# Designing a minibinder for an Activator of Hsp90 ATPase homologue domain

The target is an Activator of Hsp90 ATPase homologue 1/2-like C-terminal domain-containing protein from Alphaproteobacteria.

Target sequence: MTIAASIPAELIKLTIVREFDAPRALVWKMWTDPAHVAVWWAPEHFTTPVVQMDVRPGGAIHMVMRGPGGEDHPFDGRFIALDEPERLVTRTWVNHPDGSIWFEVEQTITFEEVEGRTIQRLDAVVLSADETAIGPLSGMKAGWTGSLNKLEARIMSVRGGD

Starting binder sequence: SDTVPFRRFEVEDENTGEEVEVLVVIKKDEDGNIIFKDVAIMDDFPGSKKPRIISETDDRVVVDLELSDGTIYRITLYFEDKEVVSVSVRRL

All structures and binding effects described here are computed predictions, not laboratory measurements.

## The binder's sheet and adjoining loop

Does binding get better or worse when the starting design, our first baseline, takes V4->S, D38->R and V39->K?

Much worse, most likely, and the baseline stays. Binder V4 on the first strand grazes target A129, while D38 and, more lightly, V39 on the third meet target I134. The new design cannot be placed reliably. Two long, positive side chains may suit the greasy I134 poorly, but no substitution is tested alone.

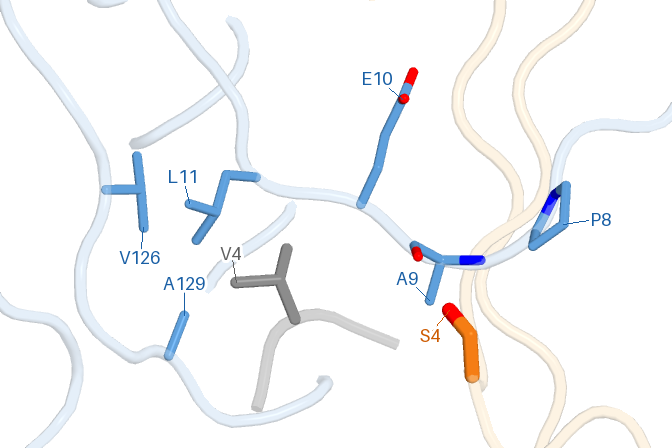
V4->S overlaid on the baseline pose near target V126 and A129, with the old side chain gray, the new one orange and target residues blue. Here and below, any dashes link polar atoms that lie close in one sampled model; a bond that most other predictions lack is treated as absent in the text.

Is a design with F36->Y, F45->Y, V84->L and V87->E better, worse or tied?

Far worse in the prediction, so it is dropped. Binder F36 lies against target E131 and T132, and loop residue F45 nestles among target P43, F46, A142 and G143. V84 and V87 have little or no contact. No dependable complex emerges; an added hydroxyl might disturb the largely nonpolar site around F45.

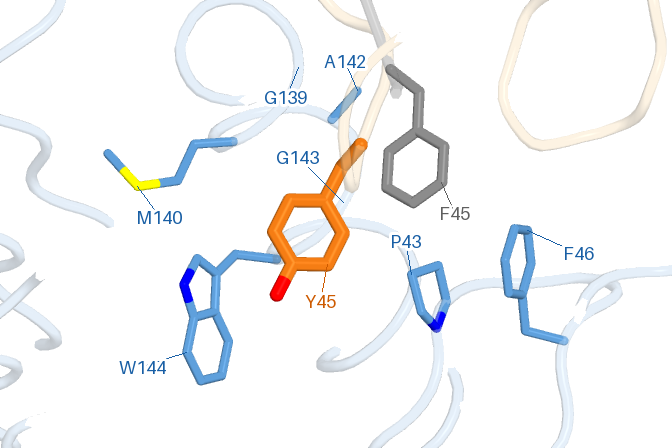
F45->Y with target P43, F46, A142 and G143.

Do S1->D and L23->M favor or disfavor binding?

They are predicted to disfavor it strongly, and neither is kept. Binder S1 has no lasting contact, whereas L23, on the second strand, rests against target I134 and S138. The model finds no convincing arrangement afterward. Flexible methionine may fit this helix surface less well than branched leucine, though the new terminal charge could also matter.

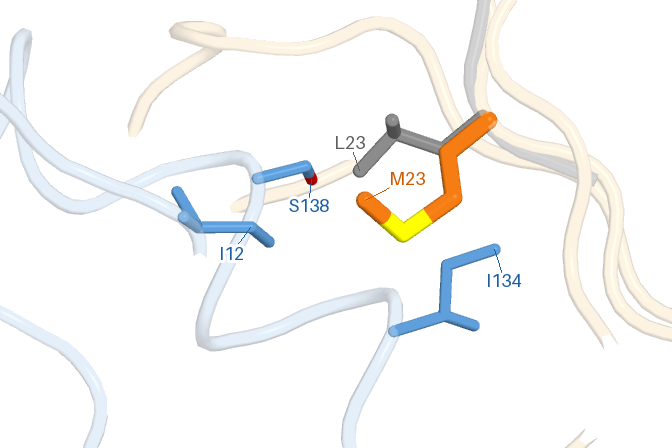
L23->M overlaid on the baseline pose beside target I12, I134 and S138.

## The first strand and position 36

Is the effect of D2->Y, R8->W and D44->E on affinity enhancing, neutral or detrimental?

Enhancing, by prediction, and this design becomes the baseline. Binder R8 only skims target A5 and E10, but W8 lies against target I7 and I12, plausibly a better match of nonpolar surfaces. Y2 brushes target L127, while E44 trades a backbone hydrogen bond with target G139 for light contacts.

The binder also repositions: its V4 meets target V126 and S128, and its E21 forms a salt bridge with target K141. Credit cannot be divided among the substitutions.

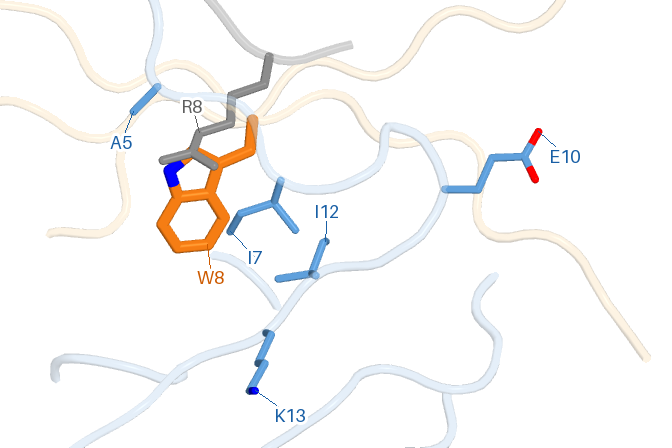
R8->W with target A5, I7, E10 and I12.

Would F36->L with E44->Q make binding stronger or weaker?

Much weaker, the model suggests, so the baseline stands. Binder L36 loses the ring's contact with target E131, and Q44 retains only a faint touch on target A142. The salt bridge from binder E21 to target K141 also disappears, as does the contact of binder L23 with target L137. The interface appears to loosen beyond the substituted sites.

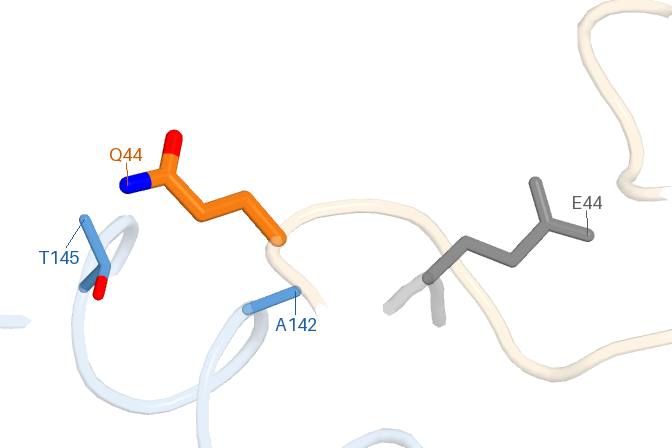
E44->Q near target A142 and T145, with the old binder overlaid on the new pose.

How does F6->R with V11->L rank: better, worse or tied?

Far worse, as computed, and it is set aside. Binder F6, on the first strand, sits among target I12, E131, I134 and L137, while V11 makes no regular contact. The new complex is too uncertain to read. Putting a charge into this mostly hydrophobic patch is the likelier cause.

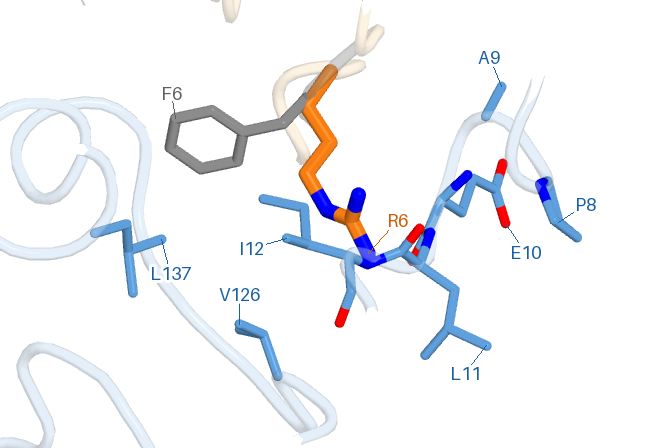
F6->R overlaid on the baseline pose near target I12 and L137.

Do E10->K, V25->P and F36->H help or hinder binding?

They are expected to hinder it greatly and are not retained. Binder E10 grazes target A4 and A5, V25 covers target E131 and I134, and F36 also meets that glutamate. No trustworthy placement remains. Proline lacks a backbone amide hydrogen and could disrupt the second strand, although the other substitutions may contribute.

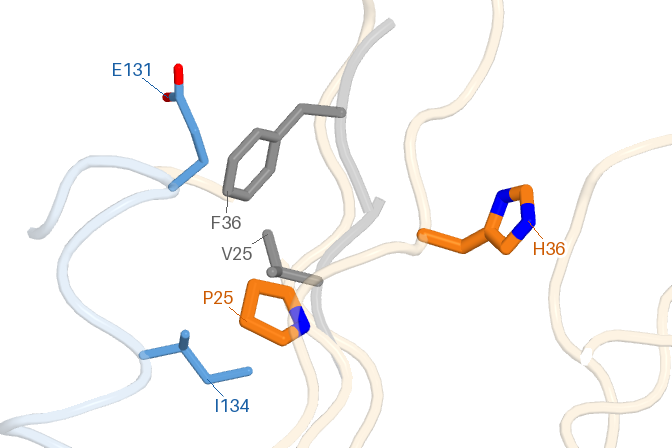
V25->P and F36->H overlaid on the baseline pose beside target E131 and I134.

How would you classify the effect of P5->G with F36->Y on affinity?

As a predicted enhancement, giving a new baseline. Binder G5 gives up proline's slight contacts with target A129 and E131, while Y36 keeps a ring against the latter. As the binder resettles, its V4 moves from target V126 and S128 to E131, and its P46 leaves target F46.

Removing proline may let the first strand adjust. F36->Y also belongs to the discarded four-substitution design, so a group's result need not describe each member.

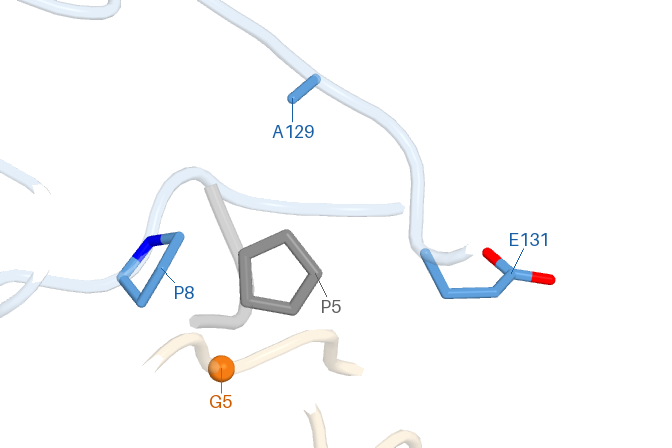
P5->G with target P8, A129 and E131.

## The outer strands and the region around target E131

Should we expect better or worse binding from V63->A and V84->L?

Better, most likely, and both join the baseline. These binder positions, on the fifth and seventh strands, have no consistent target contact before or after, so contacts do not explain the gain. A change in the binder's internal packing is one possibility.

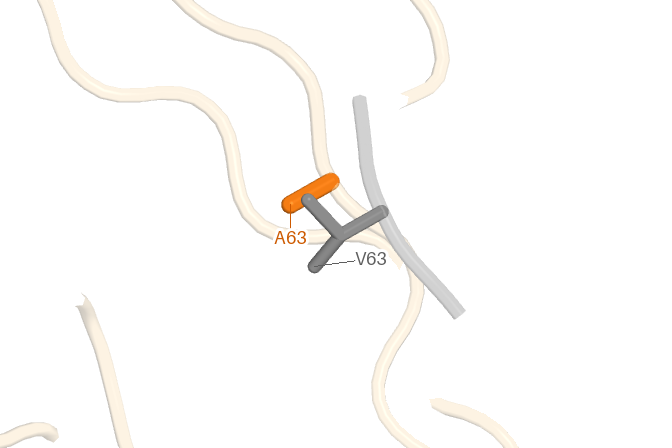
V63->A, with no target residue close enough to draw.

Better, worse or a tie: where does a design with F9->L, E10->D, K27->A and S88->A fall?

Better, according to the model, and all four carry forward. Binder A27 abandons lysine's salt bridge with target E131, but binder Y2 now lies against that glutamate and hydrogen-bonds to it. Shortening the lysine may make room for the tyrosine.

Binder positions 9 and 88 stay clear of the target, D10 loses a faint contact with target I7, and F6 loses one with target D130. The lost salt bridge appears dispensable in this combination.

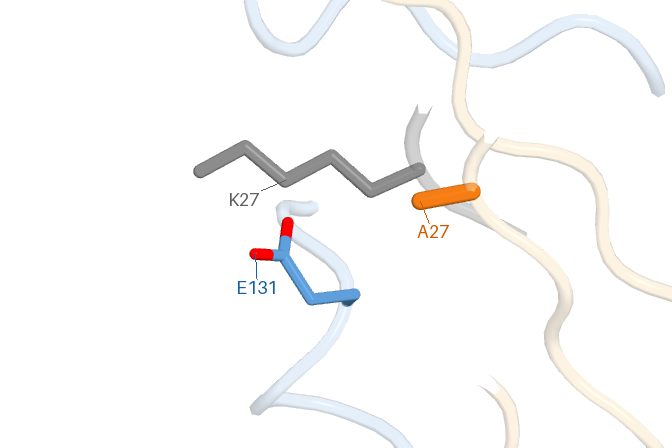
K27->A beside target E131.

Is binding favored or disfavored by Y2->D and W8->N?

Heavily disfavored in the prediction, leaving the baseline unchanged. Binder D2 loses tyrosine's hold on target E131, which its negative charge might repel. Where binder W8 covers target I12 and L14, the small, polar N8 only skims target L11, I12 and K13, and the binder sits differently.

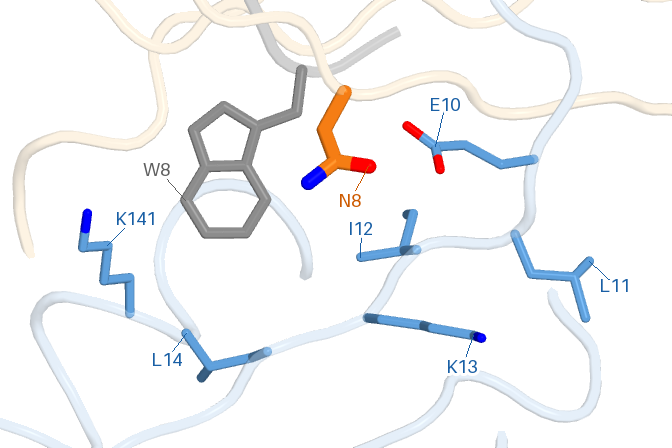
W8->N with target L11, I12, K13 and L14.

## The face against the target's strand and helix

Are S1->A, L23->F and A40->Q enhancing, neutral or detrimental for affinity?

Severely detrimental, by prediction, and they are discarded. Binder S1 is free of the target, but L23 now fits among target I12, I134, L137 and S138, and A40 on the third strand abuts target I134. The new design has no credible docking. Larger side chains at 23 and 40 may crowd this close fit.

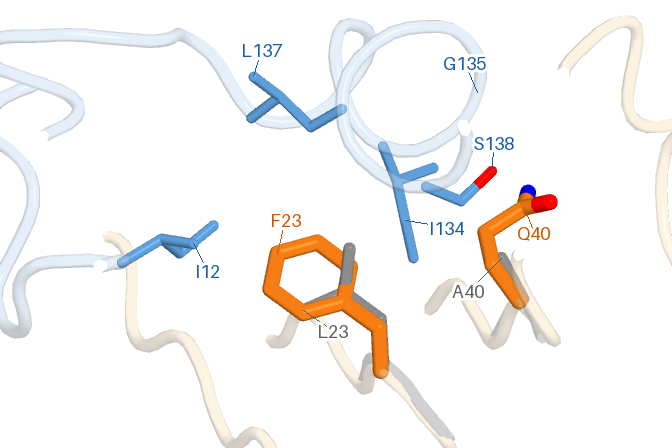
L23->F and A40->Q overlaid on the baseline pose near target I12, I134, L137 and S138.

Does binding improve or decline with Y2->T and W8->I?

It most likely declines, so the baseline holds. Binder T2 no longer engages target E131, and I8 merely grazes target I12, whereas tryptophan covers both I12 and L14. Isoleucine is hydrophobic, so reach and breadth may matter too. Positions 2 and 8 again change together, leaving their shares unknown.

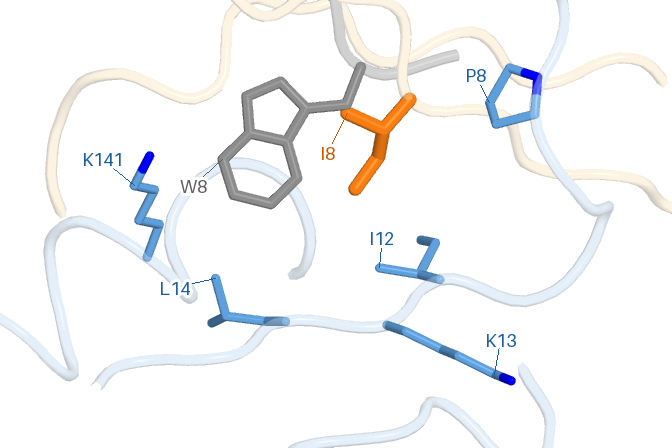
W8->I with target I12, K13 and L14.

Does a design with E21->Q, L23->R, V25->K and A40->Y come out ahead, behind or level?

Far behind, as modelled, and it is not adopted. Neutralizing binder E21 removes the charge that pairs with target K141. Binder L23, V25 and A40 all meet target I134, and they become two long cations and a bulky ring. The resulting placement is unreliable, plausibly through both crowding and buried charge.

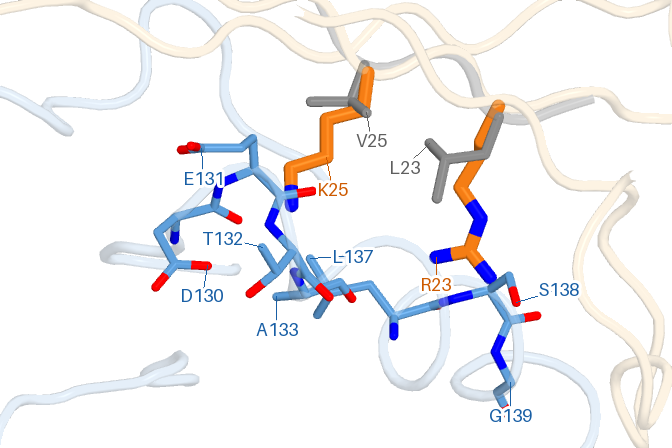
L23->R and V25->K overlaid on the baseline pose near target E131, L137 and S138.

Do Y36->F and S48->H work for or against binding?

Strongly against, the prediction says, so both are left out. Binder F36 loses tyrosine's contact with target E131. In the binder's loop, S48 makes a backbone hydrogen bond with target S138, whereas H48 leans on target I134 and G135. Binder L23 also parts from target I12. Phenylalanine does reach target E131 in earlier baselines, so histidine's bulk may be displacing the binder.

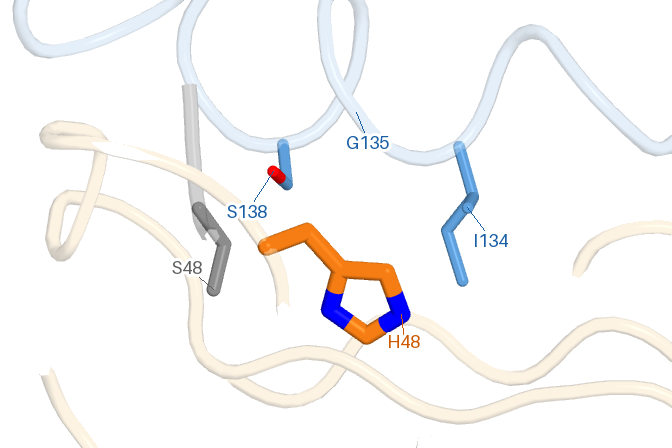
S48->H with target I134, G135 and S138.

What is the effect of F6->W and L23->W on affinity: enhancing, neutral or detrimental?

Very detrimental, as computed, and the baseline remains. Binder F6 and L23 share target I12, I134 and L137, with F6 also reaching target A129. With two tryptophans, the model cannot settle on a complex, perhaps because they overfill the patch.

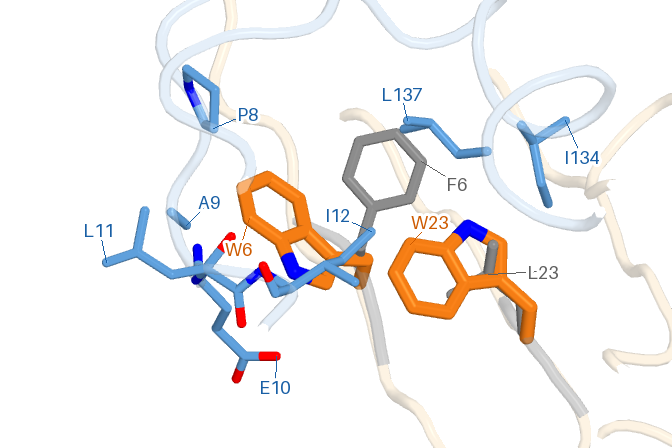
F6->W and L23->W overlaid on the baseline pose near target I12, I134 and L137.

## The complete interface

The best design is the baseline completed by F9->L, E10->D, K27->A and S88->A. It is predicted to bind far better than the start, with a confidently modelled interface.

Final binder sequence: SYTVGFRWLDVEDENTGEEVEVLVVIAKDEDGNIIYKDVAIMDEFPGSKKPRIISETDDRVVADLELSDGTIYRITLYFEDKELVSVAVRRL

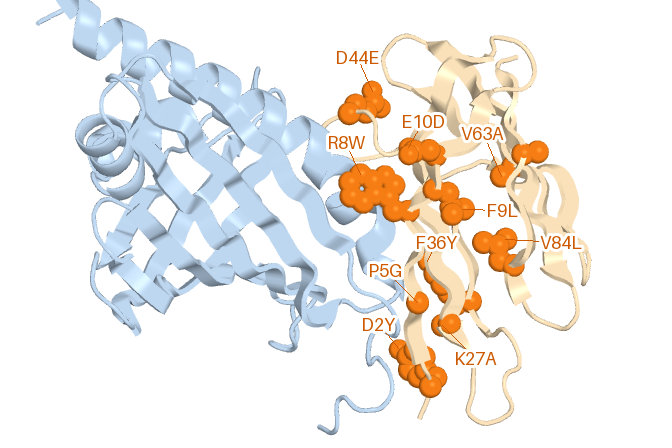
The final complex, with the target pale blue, the binder pale orange and side chains that differ from the start as orange spheres.

The predictions favor a fitted hydrophobic center: binder F6 and L23 against target I12, I134 and L137, with V25, D38 and a small A40 around target I134. Beside it, they favor a broad ring, binder W8, over target I12 and L14. Target E131 is best served by binder Y2, which hydrogen-bonds to it, together with V4 and Y36.

Elsewhere, the favored design pairs binder E21 with target K141, seats binder F45 among target P43, F46, A142 and G143, and keeps a small binder S48 hydrogen-bonded to target S138.

Although these lessons come from grouped substitutions, the predictions argue against positive charge or extra bulk in the center, proline at binder position 25, and shrinking binder Y2 and W8 together.